# A nanobody against the helix and strand of methyltransferase H

An arginine projecting from a helix marked this site on ribosomal RNA large subunit methyltransferase H from Jonquetella. Beside it lay a hydrophobic stretch of the same helix and a β-strand with backbone available for pairing.

Target sequence: MKLLVAAVGRPKEAFILQGVASYLERLRPFMAASLTLIPDGRLGKLDRLRRMEAEGAEILKLLGDRDQLIALDERGRTFTSEAFSKELFSQLDSSPGRLVLLIGGPWGISPQVKERASSLWSLSSLTFPHELALLVLAEQLYRAASIRAGTGYHHP

Starting nanobody: QVQLVESGGGLAKPGGSLRLSCVATGTGITIKVMGWYRQAPGKDRELVAEIDREGKTKYADSVKGRFTISRDDAKNAVYLQMSDLKSEDTAVYYCNIFLRDENGRRLTFASYWGQGTRVTVSS

Co-folded model of the target and the binder:
């Protein structure tokens, strides 16, 4: 089982990267998981379409032909903790390549990346800053693995 | 590209000793955690020992007092000194590392597994 978390932009707050690394470190016994942070678009501050397209091009370069892409989007499918665990591992088991979970930039995900994605998922009906959403995703991945393994981290 | 080279496995008698070595290579890597897991036939892979960058160690209860993990950051190497070997220590031993890789403008956190080295303890 191979998982890639891809996110656009580098967190500004040190505790975000430290927390994300901590959860990914704890995930090691359960799956081959990695995180790649993609440079954001550096074209002019107000040129959001060109920035979005540049970010999309970088995302597509990370993907192999056999990778399954799921984008995180506020309009995506939502889950309980147990349902998320079941769906995550179903996707990991069925993917011929890696399962790739994407957190896009602040302006959203380019149409080309959305077309490549097989599904849209949502972490919550609440709105999070992108770097906090990354930390939440890392924690939820560890929680999902703990549910599958029955380790007792999760309390229903 | 990160590569792991494991060595030091083999055959030992009960009460004997072996030293496993694992060297990681790659440009721009910072190795946060290094460790050893093992898998006996028909069993799940289990943690044996791990060591972080600050030298903090964690051992499985079954190997405490018998095995010692150490790391050499200059060589990006981790070692497992196995003493007082028992037949239940027979397994394939896997090196595992967790690292930060900064290459150009990309930042990656990832784990890597060695291909395994067999340790056999025969009575």
């Amino acid at each position: 089982m191979k998982l890639l978390v891809a996110a656009v932009g580098r967190p500004k707050e040190a505790f975000i990267l430290q927390g994300v690394a901590s959860y990914l470190e704890r995930l090691r016994p359960f799956m081959a998981a990695s995180l790649t942070l993609i440079p954001d678009g550096r074209l002019g501050k107000l040129d959001r379409l060109r920035r979005m397209e540049a970010e999309g091009a970088e995302i597509l370069k990370l993907l192999g032909d056999r990778d399954q892409l799921i984008a995180l989007d506020e309009r995506g499918r939502t889950f309980t903790s147990e349902a998320f665990s079941k769906e995550l591992f179903s996707q990991l088991d069925s993917s011929p390549g890696r399962l790739v979970l994407l957190i896009g930039g602040p302006w959203g995900i380019s149409p080309q990346v959305k077309e490549r994605a097989s599904s849209l998922w949502s972490l919550s009906s609440l709105t999070f800053p992108h770097e906090l959403a990354l930390l939440v995703l890392a924690e939820q991945l560890y929680r999902a693995a703990s549910i599958r393994a029955g380790t007792g981290y999760h309390h229903p | 590209q990160v590569q792991l080279v494991e060595s030091g496995g083999g055959l030992a008698k009960p009460g004997g000793s072996l030293r496993l070595s694992c060297v990681a290579t790659g440009t721009g890597i910072t190795i946060k955690v290094m460790g050893w897991y093992r898998q006996a036939p028909g069993k799940d892979r289990e943690l044996v020992a791990e060591i972080d960058r600050e030298g903090k160690t964690k051992y499985a209860d079954s190997v405490k007092g018998r095995f010692t993990i150490s790391r050499d950051d200059a060589k990006n190497a981790v070692y497992l000194q196995m003493s007082d070997l028992k037949s239940e220590d027979t397994a394939v031993y896997y090196c595992n590392i967790f690292l930060r890789d900064e290459n150009g403008r990309r930042l990656t956190f990832a784990s890597y597994w060695g291909q395994g080295t067999r340790v056999t303890v025969s009575s």

All structures and outcomes described here were computed, and none was measured experimentally. Residues are numbered sequentially along each chain, without an antibody numbering scheme.

That arginine, target R28, formed a salt bridge with binder E50 and a hydrogen bond with binder N96, while the nanobody's V33, F98 and S111 packed around it. CDR3 ran along the target strand, with binder L107 and F109 making backbone hydrogen bonds to target L37 and L35. Each design was built on the best one so far, the incumbent, and compared with it. All mutations were in the binder.

## CDR3 along the target strand

The first design combined T30R/R100M/R105G/S111V. Binder T30 had no steady contact, R100 sat near target R10, R105 lay against target P39 and R42, and S111 touched target R28. Predicted affinity rose, and all four mutations were carried forward.

V111 still packed against target R28 and added a backbone hydrogen bond to target A33, while binder W113 gained one to the backbone of R28. R30 and M100 made no steady contact, and G105 only grazed the target. Removing positive charges near target R10 and R42 probably relieved repulsion, and valine favors strand geometry, but these contributions could not be separated.

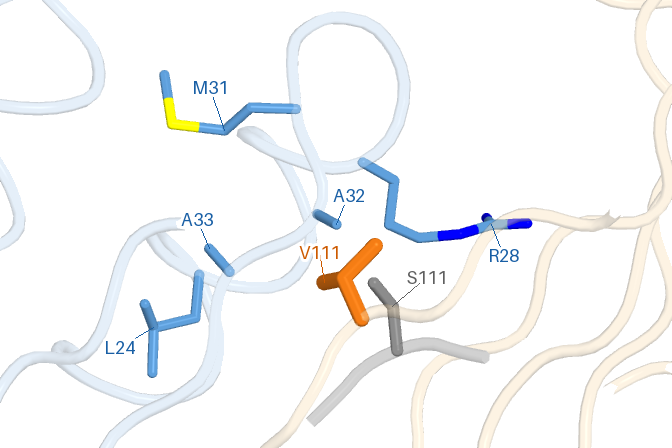
S111V beside target R28 and A33, with the old side chain gray, the new one orange and target residues blue. Dashes in these pictures mark polar contacts in a single prediction; the discussion ignores those that don't recur across predictions.

Next came F98L/G105N/F109L. Binder F98 had covered target A21, L24, E25 and R28, F109 had rested on target L17, A21 and L24, and G105 had brushed the surface near target P39. This design was predicted to bind far more weakly, and it had no reliable placement on the target. Shrinking both aromatic residues together may have left the helix poorly covered, although losing the flexible glycine could also have mattered.

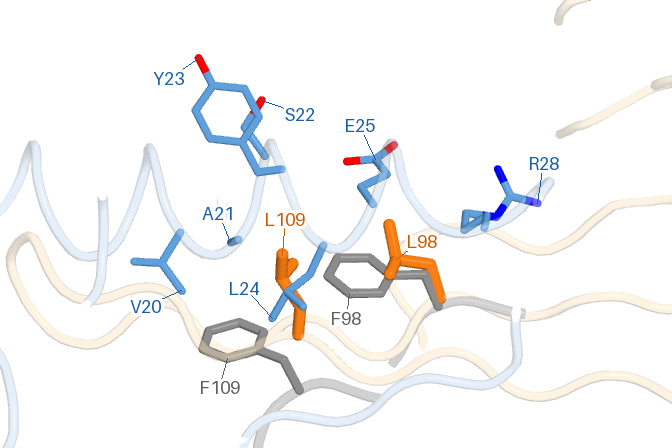
F98L and F109L laid onto the incumbent's pose, near target A21, L24, E25 and R28.

In L107I/F109L/A110D, the mutations all fell along the paired strand. Binder L107 had touched target R10, L17 and L37, F109 the helix around target A21, and A110 target S34. Predicted affinity was much higher, and this became the incumbent.

I107 and L109 preserved the backbone pairing. Both gave up target L17, which binder M100 now reached, and L109 settled against target A21, L24 and L35. D110 stayed on target S34. Elsewhere, binder N96 lost target R28, binder Y37 lost target P29, and binder D52 came close to target E25. Leucine may have fitted between helix and strand better than phenylalanine, though it was not tested alone. Its presence here showed that F109L could be accommodated, shifting suspicion for the previous result toward its companions or their combination.

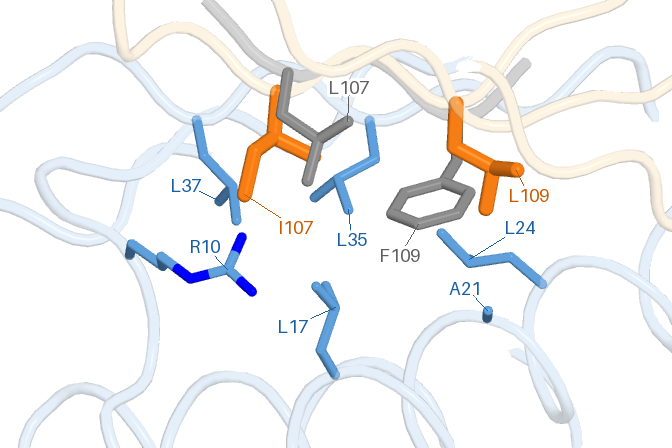
L107I and F109L among target R10, L17, A21, L24, L35 and L37.

## The helix face and its borders

K32Y/R53K/M100E/N103S changed the edge of the interface. Binder K32 had lightly touched target A21 and E25, M100 had leaned on target L17, and R53 and N103 had no steady partners. The set was predicted to be strongly deleterious, with no dependable binding mode. A glutamate next to a hydrophobic leucine was one plausible cost, and a bulky tyrosine against the helix was another.

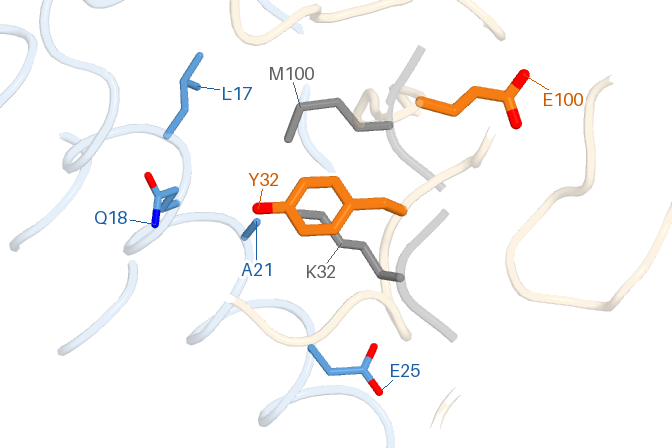
K32Y and M100E near target L17, Q18, A21 and E25.

The design D52S/F98Y/L109Y replaced the aspartate near target E25, the phenylalanine on target L24, E25 and R28, and the leucine on target A21, L24 and L35. Predicted affinity fell sharply, and the complex could not be modelled with confidence. Two tyrosines may have brought too much bulk and polarity to this hydrophobic surface. Any benefit from removing the acid at binder position 52 was hidden.

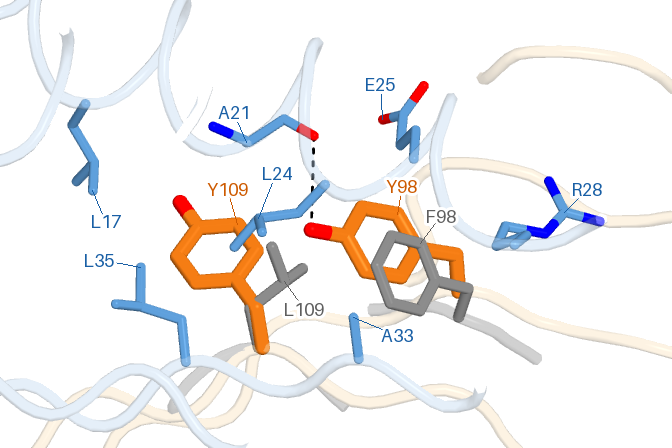
F98Y and L109Y with target A21, L24, E25, R28 and L35.

G105R/I107M/D110E altered a glycine that skimmed target L37 and P39, an isoleucine packed against target R10 and L37, and an aspartate on target S34. Much weaker binding was predicted, without a well-defined pose. Arginine at binder position 105 may have restored the repulsion with target R42 seen at the start, and methionine lacked the β-branching that could have steadied the paired strand.

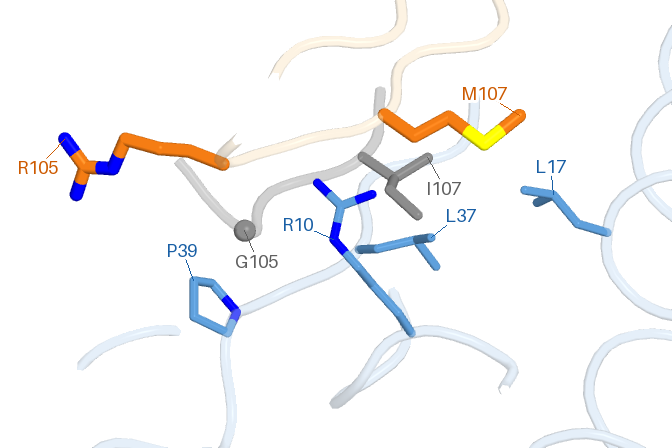
G105R and I107M near target R10, L17, L37 and P39.

K32L/D52N/T57I changed CDR1 and CDR2. Binder K32 had grazed target A21 and E25, D52 had held its negative charge near that same glutamate, and T57 had made no steady contact. The design was predicted to bind more tightly and replaced the incumbent.

N52 now formed a hydrogen bond with target E25, whereas L32 remained a glancing contact and I57 had no steady partner. The likeliest explanation was the exchange of an acid for a similarly sized amide, which turned a repulsion into a hydrogen bond. The other two mutations could still have contributed.

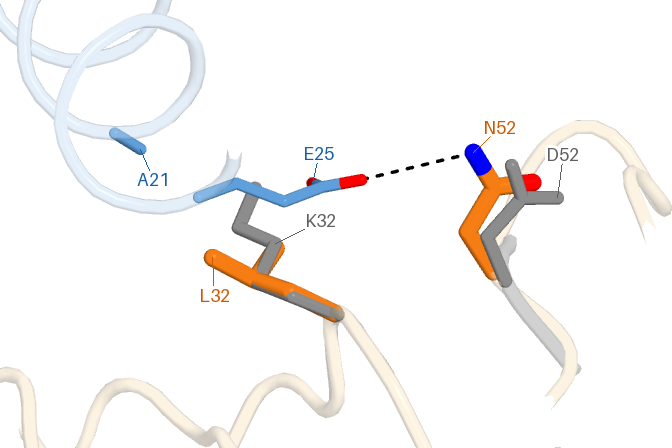
K32L and D52N beside target A21 and E25.

## Around target R28 and the hydrophobic patch

V33P/E50F/L109F/D110I spanned the site. Binder V33 had packed against target E25 and R28, E50 had paired with that arginine, L109 had sat between helix and strand, and D110 had touched target S34. Predicted affinity was far lower, and no convincing complex emerged. Phenylalanine could not replace the salt bridge, and proline may have distorted the end of CDR1, but any of the four mutations might have shared the blame.

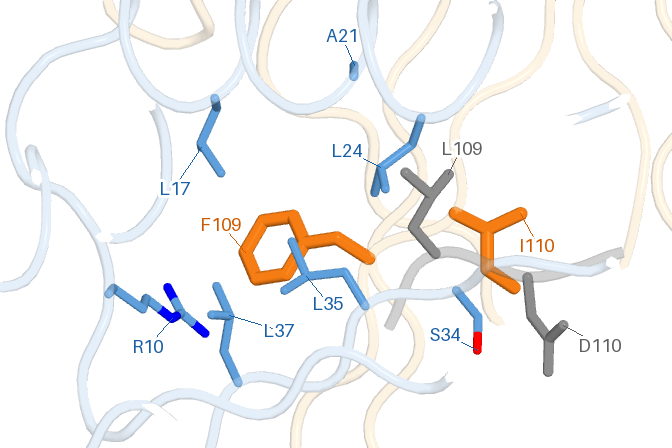
L109F and D110I with target A21, L24, S34 and L35.

With F98N/G104A/D110S, the affected contacts were the ring against target L24, E25 and R28, a faint glycine contact with target P39, and the aspartate on target S34. These mutations were predicted to be highly deleterious, leaving the pose uncertain. A small polar asparagine seemed a poor substitute for a ring that covered leucine and the aliphatic parts of charged side chains.

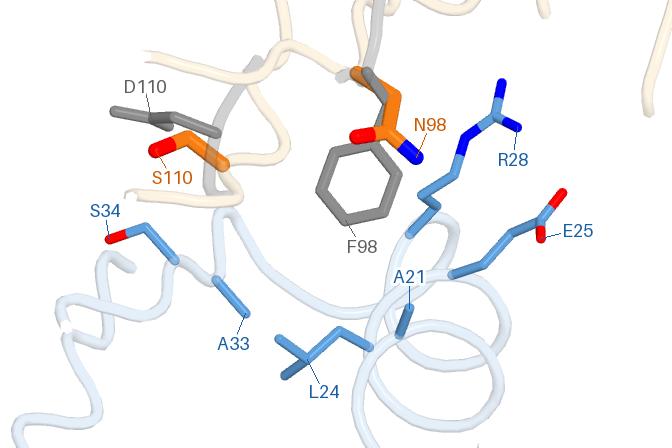
F98N and D110S near target L24, E25, R28 and S34.

Another design carried L32I/E50D/M100D/D110S. Binder L32 had brushed target A21 and E25, E50 had bridged to target R28, M100 had covered target L17, and D110 had met target S34. Predicted affinity dropped steeply, and the nanobody could not be placed reliably. The shorter acid at position 50 may have failed to reach the arginine, while the one at position 100 put charge where a hydrophobic contact had been.

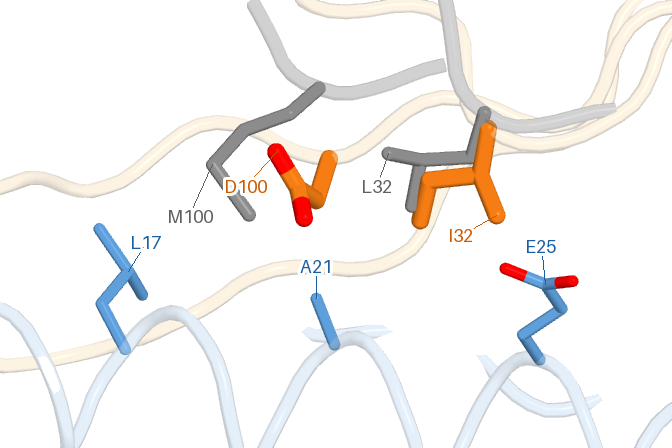
L32I and M100D laid onto the incumbent's pose, beside target L17, A21 and E25.

R30F/F98L/G104L/D110N changed binder R30 and G104, which only just reached target Q18 and P39 respectively, along with F98 on the helix and D110 on target S34. It was predicted to bind much more weakly and gave no trustworthy pose. F98L had now appeared in two large losses with different companions, suggesting that leucine did not reproduce the broad packing of the ring.

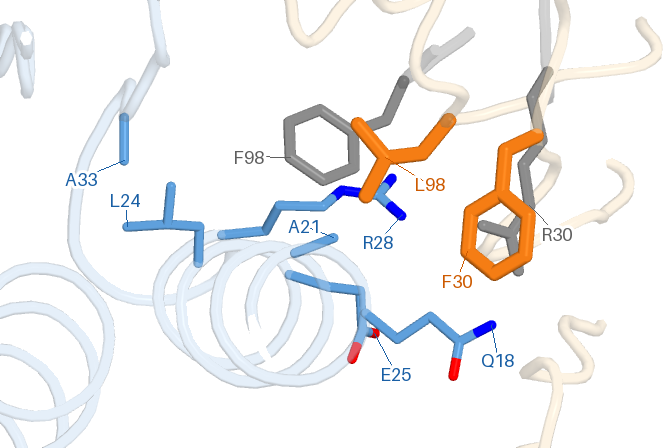
R30F and F98L with target Q18, A21, L24, E25 and R28.

In G104P/R106H/L109K, the old glycine had lain near target P39, the arginine had touched target T36 and formed a salt bridge with target E58, and the leucine had contacted target A21, L24 and L35. Predicted affinity fell a long way, with no secure binding mode. Burying lysine in that hydrophobic patch would probably be costly, and a shorter, mostly neutral histidine would be unlikely to sustain the salt bridge.

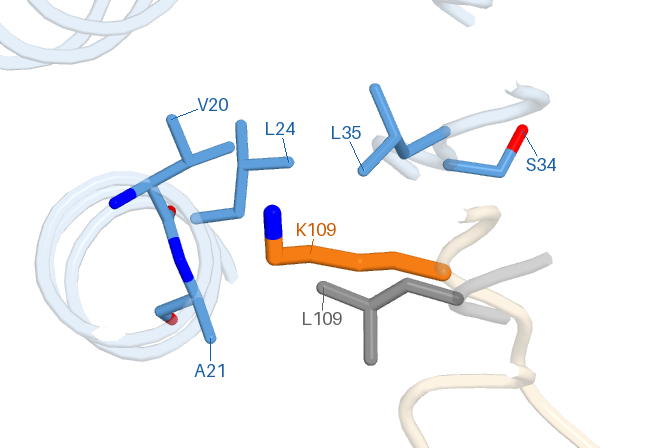
L109K laid onto the incumbent's pose, near target A21, L24 and L35.

V33N/M100N/D110N placed asparagine where binder V33 had touched target E25 and R28, M100 target L17, and D110 target S34. The combination was predicted to be strongly deleterious.

This time the contacts could be read. N33 hydrogen-bonded to target E25 and R28, but binder E50 lost its salt bridge and binder N52 its hydrogen bond to those same residues. N100 scarcely reached target L17, N110 stayed on target S34, and binder L109 lost target L24. Binder N96 regained a hydrogen bond to target R28, and I107 picked up target L17. The new polar contacts apparently displaced existing ones, a poor trade when hydrophobic side chains were also given up.

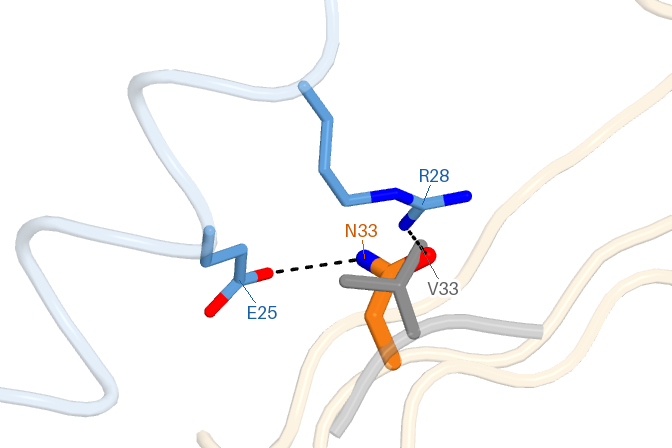
V33N beside target E25 and R28.

## The salt bridges

E102D/R106D/D110Y involved the salt bridges from binder E102 to target R10 and from binder R106 to target E58, plus the contact with target S34. Predicted affinity was much lower, and the pose was unresolved. Reversing the charge at position 106 probably set acid against acid, while shortening E102 may have strained its pairing.

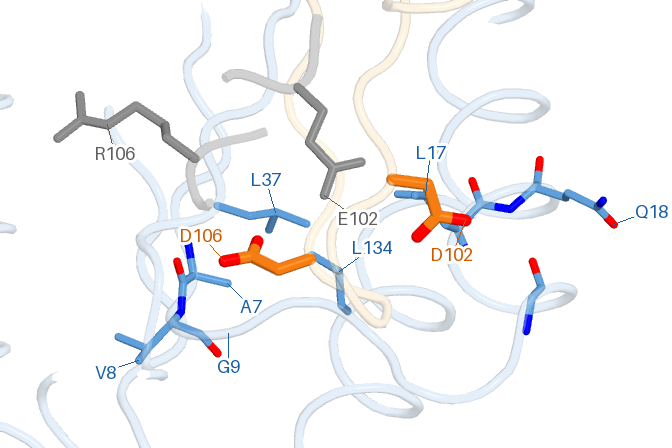
E102D and R106D laid onto the incumbent's pose, with target residues including G9, A14, L17 and L37.

E50D/L109K/D110N changed the partner of target R28, the leucine on target A21, L24 and L35, and the aspartate on target S34. This nanobody was predicted to bind far more weakly, and it was modelled in a different pose. D50 paired with target R75, N110 hydrogen-bonded to the backbone of target S118, and K109 had no steady contact. The move more likely reflected a poor fit to the original site than a useful second site.

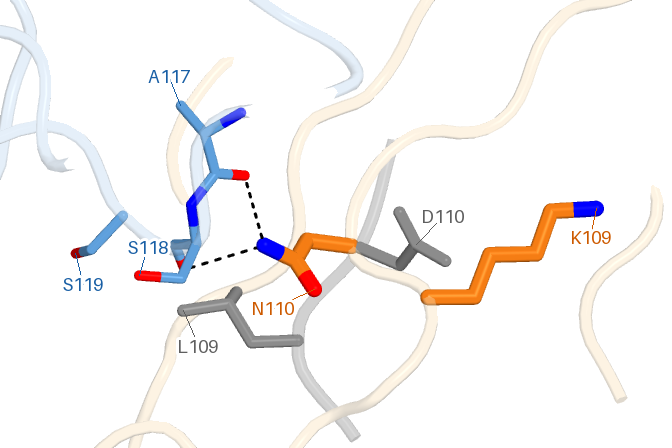
L109K and D110N with the binders superposed, near target A117, S118 and S119.

## CDR3 against the helix

F98Y/R106Y/L109A replaced the ring on target L24, E25 and R28, the arginine on target T36 and E58, and the leucine between helix and strand. Predicted affinity fell, though less steeply than in the other losses.

Y98 kept the helix contacts and added a hydrogen bond to the backbone of target A33. Y106 packed against target I38 and P39 and made a hydrogen bond to target E58 in place of the salt bridge. A109 held on to target L35 but no longer reached A21 or L24, and binder M100 shifted from target L17 to A21. Tyrosine could therefore fit at position 98, at least beside a small residue at 109. The loss plausibly came from reduced packing and the missing charge pair.

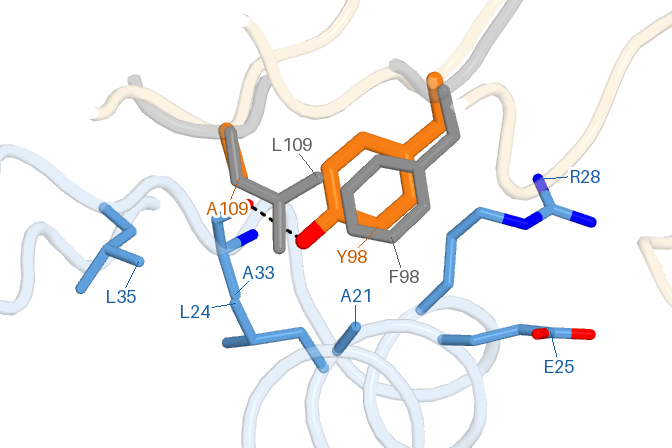
F98Y and L109A among target A21, L24, R28, A33 and L35.

R30L/F98L/G105L put leucine at two marginal contacts, binder R30 near target Q18 and G105 near target L37 and P39, and at F98 on the helix. A large fall in predicted affinity followed.

L98 touched target A21 but lost the ring's contacts with L24, E25 and R28. L30 had no steady partner, and L105 only skimmed target P39 and R42. Binder N96 gained a hydrogen bond to target R28, while binder R106 lost its salt bridge to target E58. The result again pointed to the value of an aromatic residue at 98, although replacing the glycine may also have disturbed the loop.

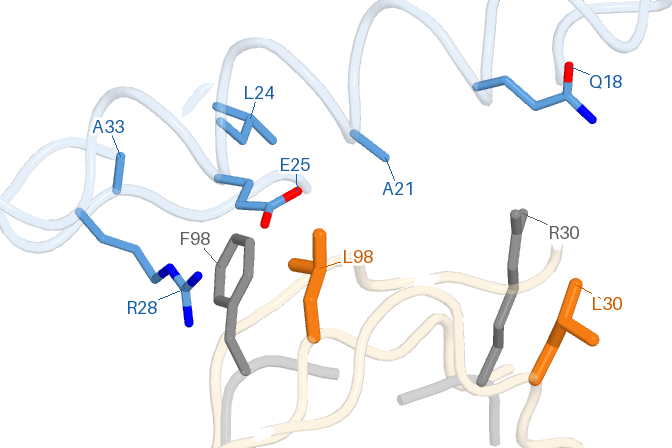
R30L and F98L near target Q18, A21, L24, E25 and R28.

## The whole interface

The best design was the incumbent produced by K32L/D52N/T57I, which also carried T30R/R100M/R105G/S111V and L107I/F109L/A110D. It was predicted to bind far more tightly than the starting nanobody, and its interface was modelled with confidence.

Final sequence: QVQLVESGGGLAKPGGSLRLSCVATGTGIRILVMGWYRQAPGKDRELVAEINREGKIKYADSVKGRFTISRDDAKNAVYLQMSDLKSEDTAVYYCNIFLMDENGGRITLDVYWGQGTRVTVSS

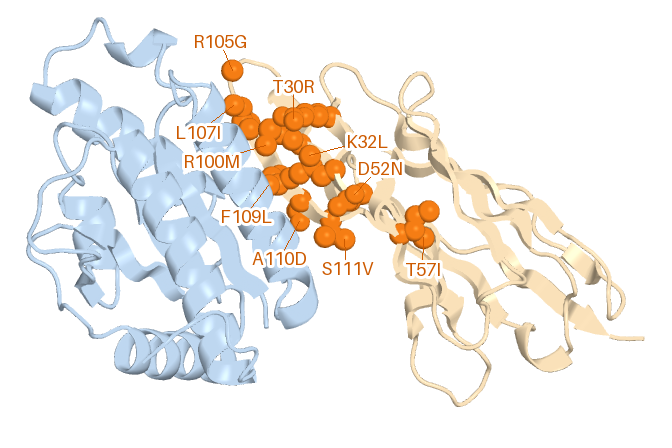
The final complex, with the target pale blue, the binder pale orange and side chains that differ from the start as orange spheres.

The predictions favored a CDR3 that paired with the backbone of target L35 and L37 while covering the neighboring helix. That meant an aromatic ring at binder position 98, medium-sized aliphatic residues at 107 and 109, valine at 33 and methionine at 100 against target L17. Around this core they favored complementary polar partners: binder E50 for target R28, binder N52 for target E25, binder E102 for target R10 and binder R106 for target E58. Binder G105, D110 and V111 arrived in improved designs, though their individual worth remained unknown.

Designs fared worse in the predictions when they removed the ring at 98, put charge at 100 or 109, replaced the valine at 33, or shortened, neutralized or reversed a salt-bridging residue. Like charges near target R10, E25 and R42 also seemed best avoided. Because every design changed several residues at once, these preferences remained inferences from combinations of mutations.